User: A lone arginine stands out among the acidic and oily residues of a site on the DUF413 domain-containing protein from Alteromonadales. I have this target and an antibody Fv.

Target: MELLHGFVKTSNFYDDINFPNGFNRSGHFTIQESELLTQVGRRLFVLEQGIDVPNNQVEQNFLQTCNHEKDSETKVERLWQKYKKLTQKRAIHTLSATAKSTNQDNYSETEDSY

Starting Fv: VH: QVQLQQSDAELVKPGASVKISCKASGYLSLHKDRHWAKQKPEQGLEWIGYIDLGSGSTKYNEKFKGKATLTADKSSSTAYMQLNSLTSEDSAVYFCKRNWSKHWGQGTTLTVSS VL: DIQMTQSPASLSVSVGETVTITCRASENIGNKLAWYQQKQGKSPQLLVYAANFLVDGVPSRFSGSGSGTQYSLKINSLQSEDFGSYYCQHNSKSSSTFGGGTRLEIK

Predicted structure:
Amino acid sequence: MELLHGFVKTSNFYDDINFPNGFNRSGHFTIQESELLTQVGRRLFVLEQGIDVPNNQVEQNFLQTCNHEKDSETKVERLWQKYKKLTQKRAIHTLSATAKSTNQDNYSETEDSY
Amino acid sequence: QVQLQQSDAELVKPGASVKISCKASGYLSLHKDRHWAKQKPEQGLEWIGYIDLGSGSTKYNEKFKGKATLTADKSSSTAYMQLNSLTSEDSAVYFCKRNWSKHWGQGTTLTVSS
Amino acid sequence: DIQMTQSPASLSVSVGETVTITCRASENIGNKLAWYQQKQGKSPQLLVYAANFLVDGVPSRFSGSGSGTQYSLKINSLQSEDFGSYYCQHNSKSSSTFGGGTRLEIK
């Protein structure tokens, strides 16, 4: 099993809904953060959502941070929390700006599915 | 070894109750949600409900309220489903699963026969 | 809760053809949709998660698409091992509902 930063290697991770111009050009991620998130984000999502199980201790530790059983300690773990907060914050901000409308369903989509 | 292992097939009489178990092993035990589904012969899948092994929280498909009772033993990573007042309509294969996941239990066949 | 309407209920096709199965949700489900394949007598197997992400190891002839209330599973160049039943499933943290299923048979 090929690993990248301790995670099972997958195809690249993109989020065209929340970051239509990519992670780096969003103003929220450095070049290094953008590259790392692209490389491992798909596996992080798969582990967090429970689609697959951890393959090793690095992945198990990551899952424990997702379950709030430990604090984020590694760069990957903190980056994923940053990504989650930005997508949750963006959806919360959109909800507040459009809460007078009926767009709350789209917010739930972004937070849970991606 | 990683799996959701369900209890063996059951042959029971109408009016009885049955309790089906589902035990997670390996890294799969790190995930706390357990969903149950019913499939009658040559028919589709129906969602019954779920239990969170951590909190004990449950939710049921309205169709199965009163029919199914979900419980868990957190220390053994085992979920249980009790089916009450059995009729021939309860004859089916019952699956234990996680939310959208690669890992399903092997199924437990229940036959209700007079 | 959310109702999932899957069509067609059955489909008879030849190897090499392209198949499209559709699933409509009663409300916007935000791409929280999975596709499963089930062989006779076996547990369902996950093909697609989050509407359009293919599970590692699933052949690239499978693809998922859609958004909002309308979703599709496409199988290009159907192979003999692709016959069986297919189900969509809406998934949330607290509930999950299945489409009625599609039986894919050899013509």

How should I read the variants?

Reply: Every structure and binding effect here is computed, not measured. Numbering runs sequentially along each chain. Antibody residues are marked heavy or light; the rest are the target's. Each variant is made from the reference, the best design so far.

User: Take light Ala51→Arg, Leu54→Val and Asn91→Asp. Only light Leu54, in CDR-L2, reaches the target, grazing Arg42.

Reply: Predicted affinity is higher, and this becomes the reference. Light Arg51 forms a salt bridge with Asp16, while light Val54 still grazes Arg42 and light Asp91 touches nothing. The charge pair is the likeliest cause, though it isn't isolated.

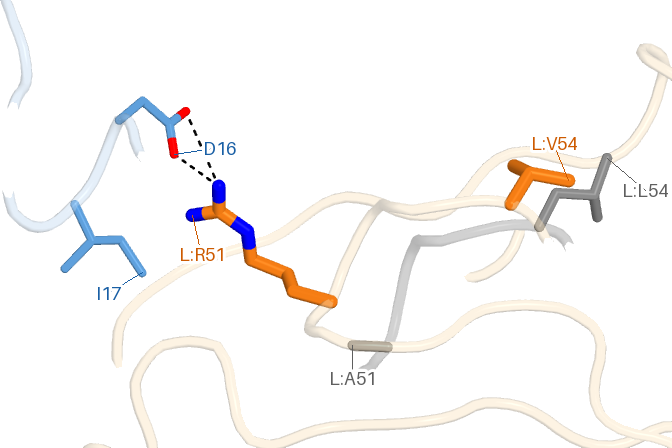
Light Ala51→Arg and Leu54→Val with Asp16 and Ile17, old side chains in gray, new in orange and target residues in blue. Each close-up shows one of several predicted models, with close polar atoms joined by dashes; the text follows the consensus of the predictions, so the two can differ.

User: What about light Gly30→Thr, Ser92→Glu and Lys93→Ser? Only light Lys93, in CDR-L3, brushes the target, at Asp112.

Reply: That is a much poorer predicted binder. No new residue makes steady contact, and the Asp16 salt bridge disappears, perhaps through an indirect effect on the loops.

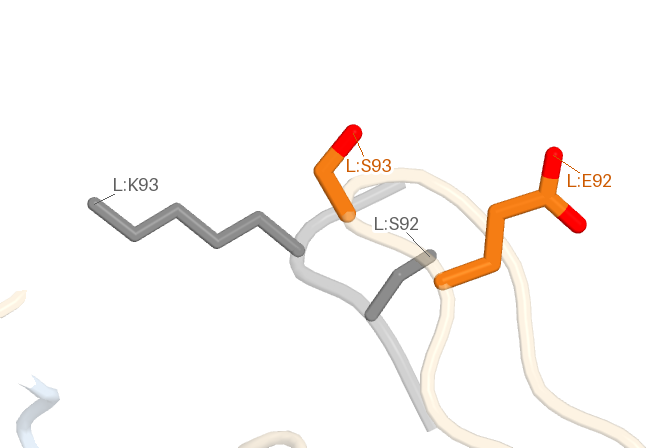
Light Lys93→Ser and Ser92→Glu, with the old binder laid onto the new pose.

User: Light Phe53 in CDR-L2 rests against Phe13, Tyr14 and Arg42. What does light Phe53→Asn do?

Reply: It is computed to be unfavorable. The pose shifts and the asparagine hydrogen-bonds to Arg42, but the aromatic packing goes, as does light Tyr49's packing on Arg42.

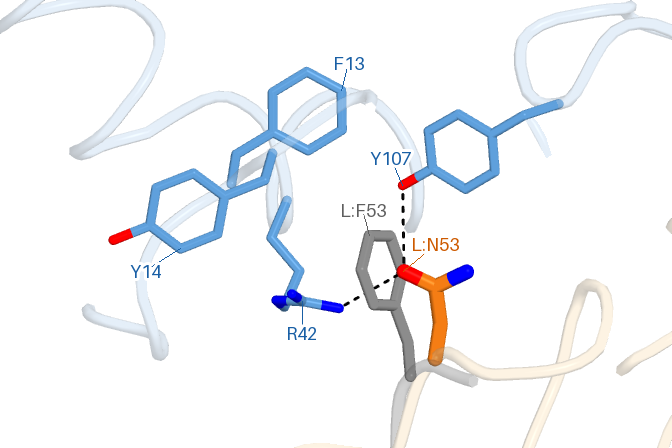
Light Phe53→Asn with Phe13, Tyr14, Arg42 and Tyr107.

User: And the longer amide, light Phe53→Gln?

Reply: Predicted affinity is lower here too, with the same bond gained and the same packing lost. A hydrogen bond apparently cannot replace a ring nestled against two aromatics and an arginine.

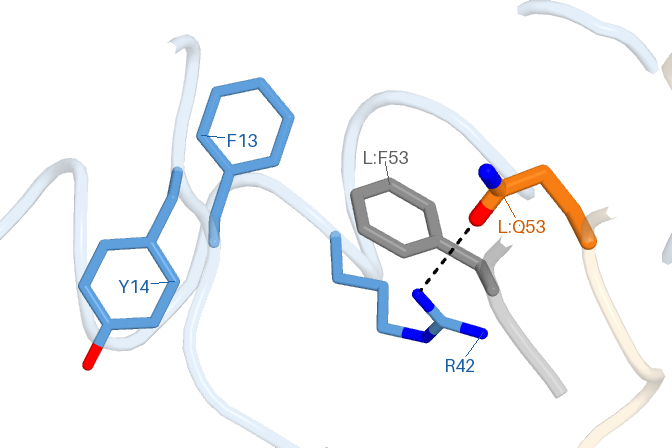
Light Phe53→Gln with Phe13, Tyr14 and Arg42.

User: Consider heavy Tyr27→Asp and Lys102→Glu with light Lys32→Thr. Heavy Tyr27 in CDR-H1 contacts Val53, Pro54 and Gln60. Heavy Lys102 in CDR-H3 holds Ile51 and salt-bridges Asp52. Light Lys32 skims Glu111 and Asp112.

Reply: Expect a weaker binder. In a shifted pose, heavy Asp27 keeps only Val53, heavy Glu102 just grazes Ile51, and light Thr32 loses touch. Lost packing and an acid near Asp52 could both contribute.

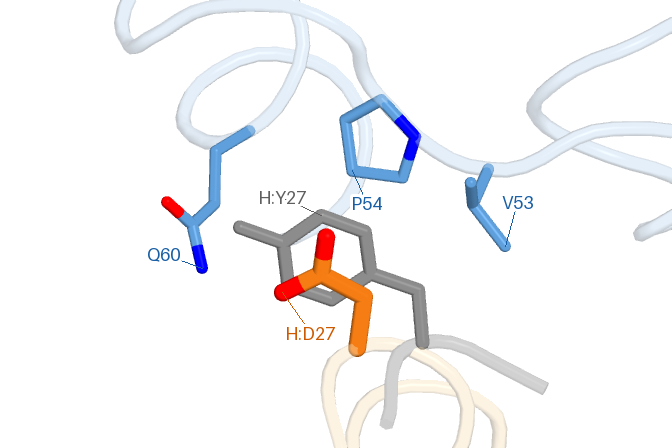
Heavy Tyr27→Asp with Val53, Pro54 and Gln60.

User: How about heavy Asn99→Asp with light Gly30→Val and Ser94→Thr? None of the originals has a steady contact.

Reply: The set is predicted to be very harmful, leaving no reliable binding pose. The contacts don't explain why.

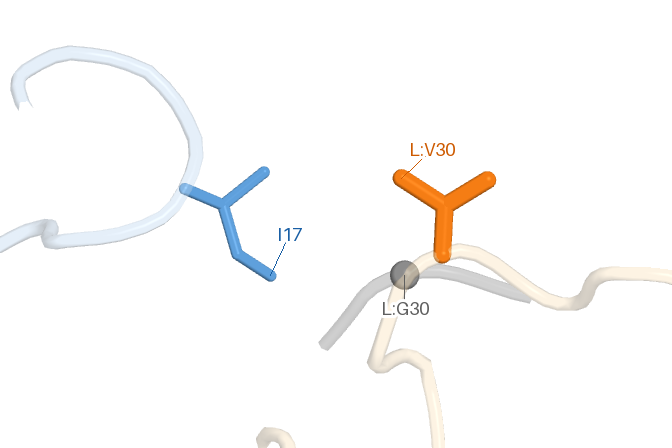
Light Gly30→Val with Ile17, the variant laid onto the earlier pose.

User: Take heavy Leu30→Thr with light Tyr49→Arg and Asp91→Arg. Heavy Leu30 touches Leu63, framework light Tyr49 lies across Arg42, Phe45, Val46 and Ile51, and light Asp91 is free.

Reply: Predicted affinity is far lower, and no convincing complex emerges. A positive charge on an oily patch beside Arg42 is one suspect among these swaps.

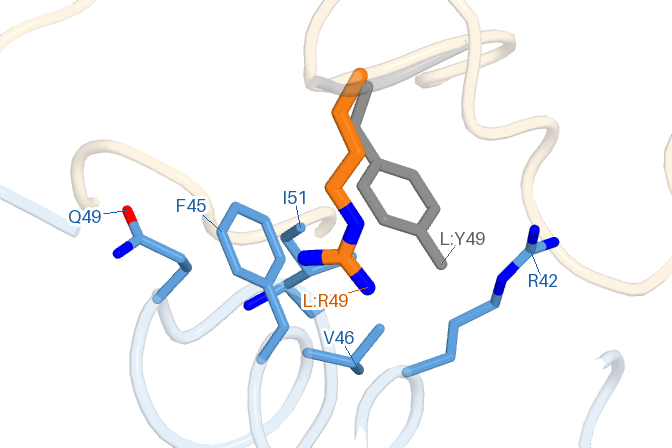
Light Tyr49→Arg with Arg42, Phe45, Val46, Gln49 and Ile51, overlaid on the earlier pose.

User: What of heavy Leu28→Phe, Leu30→Phe and Ser101→Leu? The leucines meet Val53 and Leu63 respectively, and the serine skims Gly50 and Ile51.

Reply: Predicted binding is about unchanged, so the reference stays. The pose moves, both rings reach Leu63, and heavy Phe30 adds Glu48, Cys66 and Asn67. Heavy Lys102 loses its backbone bond to Ile51, so gains and losses may cancel.

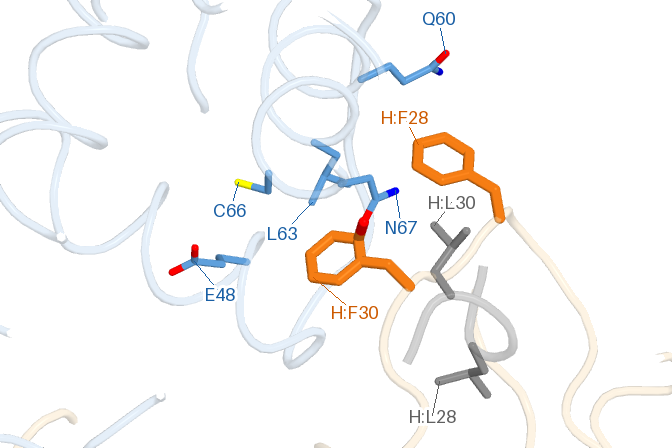
Heavy Leu30→Phe and Leu28→Phe with Glu48, Gln60, Leu63, Cys66 and Asn67, the old binder overlaid on the new pose.

User: Suppose we combine heavy Tyr27→Val and Lys102→Tyr with light Tyr49→Met. These positions cover Val53, Pro54 and Gln60; Ile51 and Asp52; and the patch around Phe45.

Reply: That is computed to be highly unfavorable, with no trustworthy pose. Removing both tyrosine rings and the lysine's charge probably strips away too much.

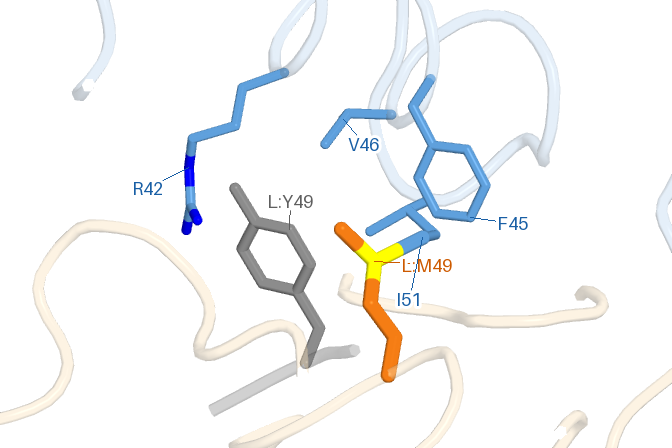
Light Tyr49→Met with Arg42, Phe45, Val46 and Ile51.

User: And heavy Asn99→Thr alone, at a CDR-H3 position without steady contact?

Reply: It is predicted to be harmless, but no gain, and isn't kept. The similarly sized threonine also stays clear of the target.

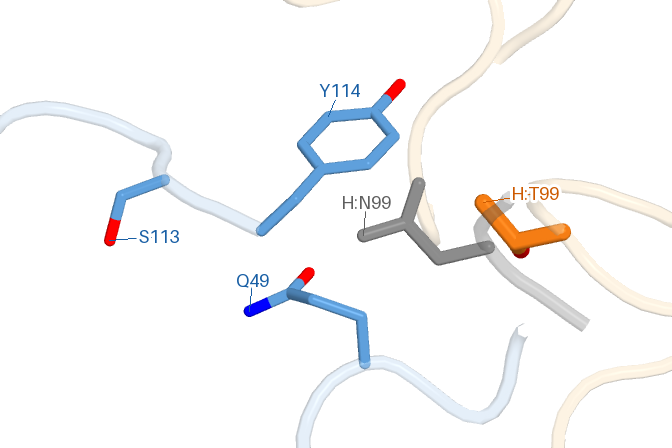
Heavy Asn99→Thr with Gln49, Ser113 and Tyr114.

User: Light Asn52 in CDR-L2 only brushes Tyr14. What happens with light Asn52→Ser?

Reply: It gives a better predicted binder and the new reference. The serine hydrogen-bonds to Tyr14, probably because its shorter side chain sets a hydroxyl at a suitable distance.

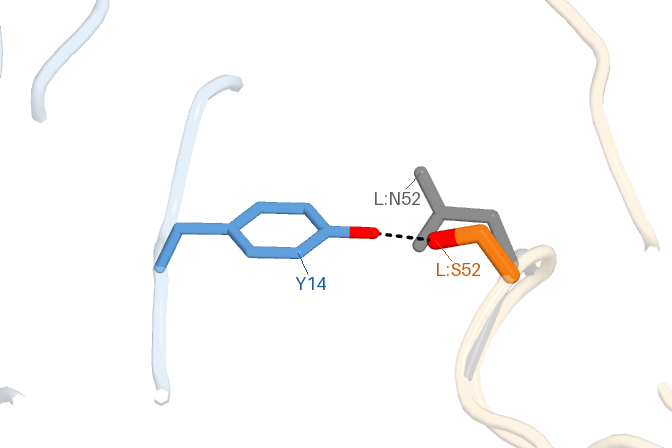
Light Asn52→Ser with Tyr14.

User: Take heavy Asn99→Trp with light Gly30→Ser and Ala50→Asp. The originals graze Gln49, graze Ile17 and sit against Phe45, respectively.

Reply: A far weaker binder is expected, without a dependable pose. Burying an acid against Phe45 could be costly, as could the tryptophan's bulk.

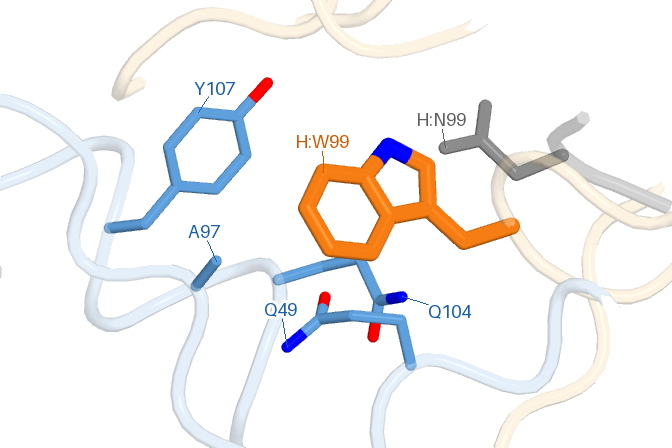
Heavy Asn99→Trp with Gln49, Ala97, Gln104 and Tyr107.

User: Light Lys32 in CDR-L1 skims Glu111, Asp112 and Tyr114. What does light Lys32→Asp do?

Reply: It is computed to be neutral, and the reference stands. The pose shifts and the aspartate makes no steady contact, suggesting that those touches on the target's tail matter little.

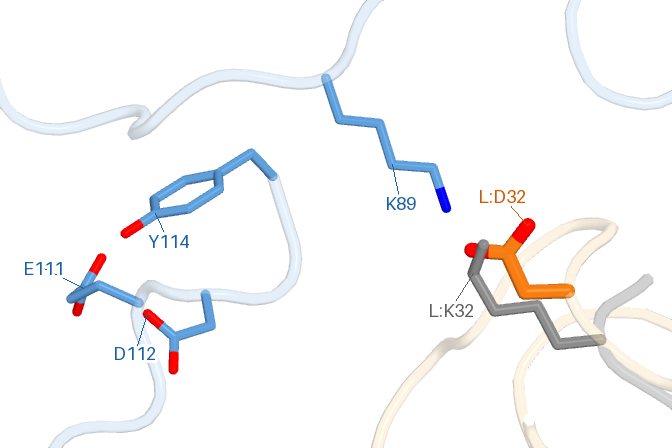
Light Lys32→Asp with Lys89, Glu111, Asp112 and Tyr114.

User: Consider heavy His31→Asn, Arg98→Tyr and Trp100→Gln. The histidine leans on Gly50, the arginine hydrogen-bonds to the backbone of Gln49 and Gly50, and the tryptophan covers Phe45 and Ile51.

Reply: Predicted affinity is much lower. Heavy Asn31 and Tyr98 make only glancing contacts, and heavy Gln100 keeps just Ile51. The pose shifts, breaking the light chain's bonds to Asp16 and Tyr14. CDR-H3 may be an anchor for both chains.

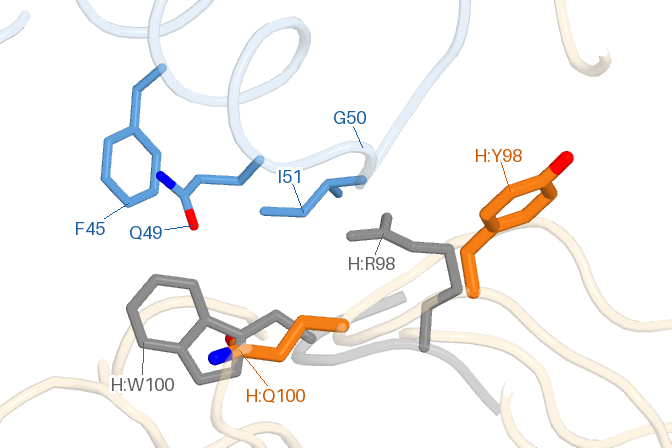
Heavy Trp100→Gln and Arg98→Tyr with Phe45, Gln49, Gly50 and Ile51.

User: What about light Tyr49→Glu alone, replacing the ring on Arg42, Phe45, Val46 and Ile51?

Reply: It is predicted to be severely harmful, and no credible pose remains. Despite Arg42 nearby, this mostly nonpolar patch seems to need a broad ring, which fits the arginine and methionine variants too.

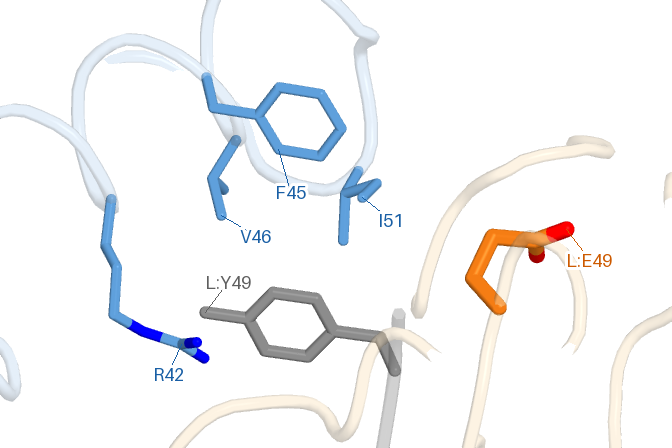
Light Tyr49→Glu with Arg42, Phe45, Val46 and Ile51.

User: Take heavy Arg98→Tyr with light Ser52→Ala and Phe53→His. The originals bond to the Gln49 and Gly50 backbone, bond to Tyr14, and nestle against Phe13, Tyr14 and Arg42.

Reply: This is a far poorer predicted binder. The pose changes, heavy Tyr98 and light Ala52 lose contact, and light His53 trades packing for a bond to Arg42. That echoes the amides, with the other lost bonds probably adding to the cost.

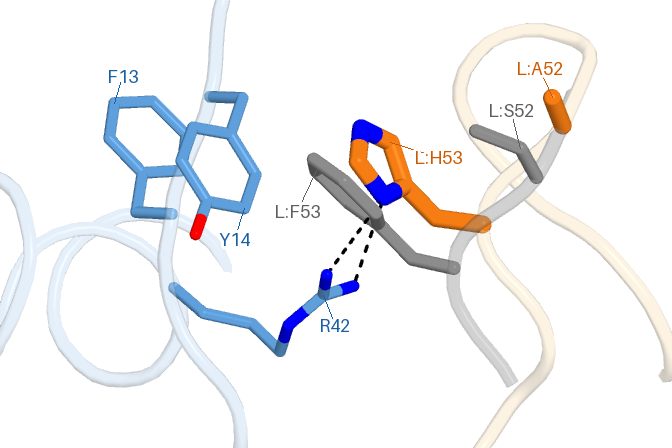
Light Phe53→His and Ser52→Ala with Phe13, Tyr14 and Arg42.

User: And heavy His31→Tyr with light Lys32→Asp and Ser94→Glu? The CDR-H1 histidine rests on Gly50, the lysine skims the tail, and the serine touches nothing.

Reply: The combination is computed to be favorable and is kept. In a shifted pose, heavy Tyr31 hydrogen-bonds to the Leu47 backbone and lies against Gln49, Gly50 and Leu63. Heavy Trp100 gains Gln49 and light Asn31 bonds to Asp15, while heavy Tyr27 loses its packing on Gln60. Neither new acid makes steady contact, so the tyrosine's reach is a plausible but unisolated cause.

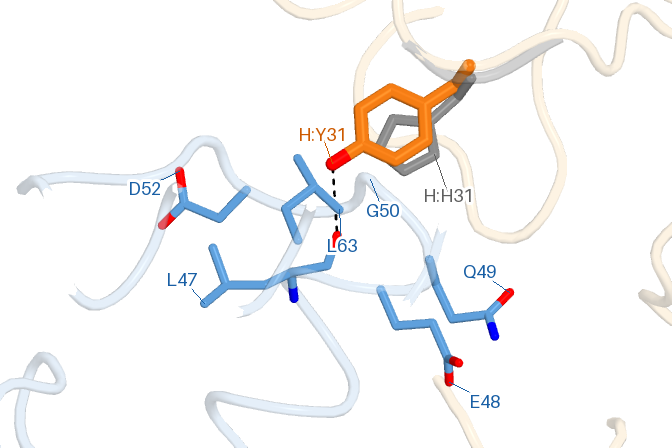
Heavy His31→Tyr with Leu47, Glu48, Gln49, Gly50, Asp52 and Leu63.

User: Which design comes out best overall?

Reply: That last one, expected to be a much stronger binder than the start, with a confidently modelled interface. It carries heavy His31→Tyr and light Lys32→Asp, Ala51→Arg, Asn52→Ser, Leu54→Val, Asn91→Asp and Ser94→Glu.

Final Fv: VH: QVQLQQSDAELVKPGASVKISCKASGYLSLYKDRHWAKQKPEQGLEWIGYIDLGSGSTKYNEKFKGKATLTADKSSSTAYMQLNSLTSEDSAVYFCKRNWSKHWGQGTTLTVSS VL: DIQMTQSPASLSVSVGETVTITCRASENIGNDLAWYQQKQGKSPQLLVYARSFVVDGVPSRFSGSGSGTQYSLKINSLQSEDFGSYYCQHDSKESSTFGGGTRLEIK

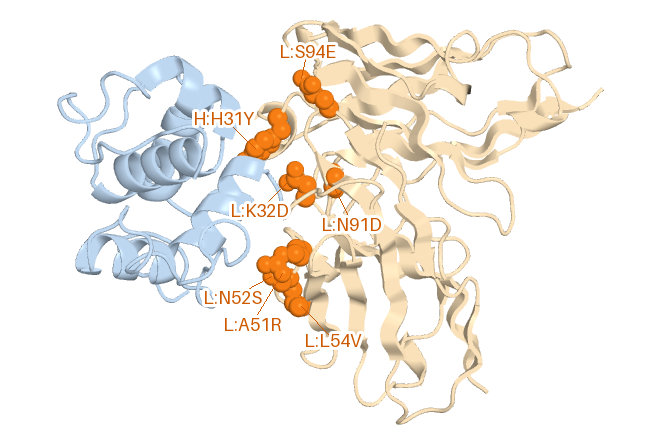
The final complex, target pale blue and binder pale orange, with changed side chains as orange spheres.

User: So what does this target want from a binder?

Reply: The predictions favor aromatic rings at light 49, over Phe45, Val46 and Ile51, and at light 53, against Phe13, Tyr14 and Arg42. A small hydroxyl at light 52 suits Tyr14.

On evidence from grouped swaps, they also favor light Arg51 facing Asp16, a small nonpolar light 50 by Phe45, and heavy Tyr31, Arg98 and Trp100 around the stretch from Phe45 to Ile51, flanked by heavy Tyr27 and Lys102.

They disfavor charges on the Phe45 patch and trading ring packing for a hydrogen bond to Arg42. Every variant replacing light Gly30 also fares much worse in prediction, though that swap never comes alone.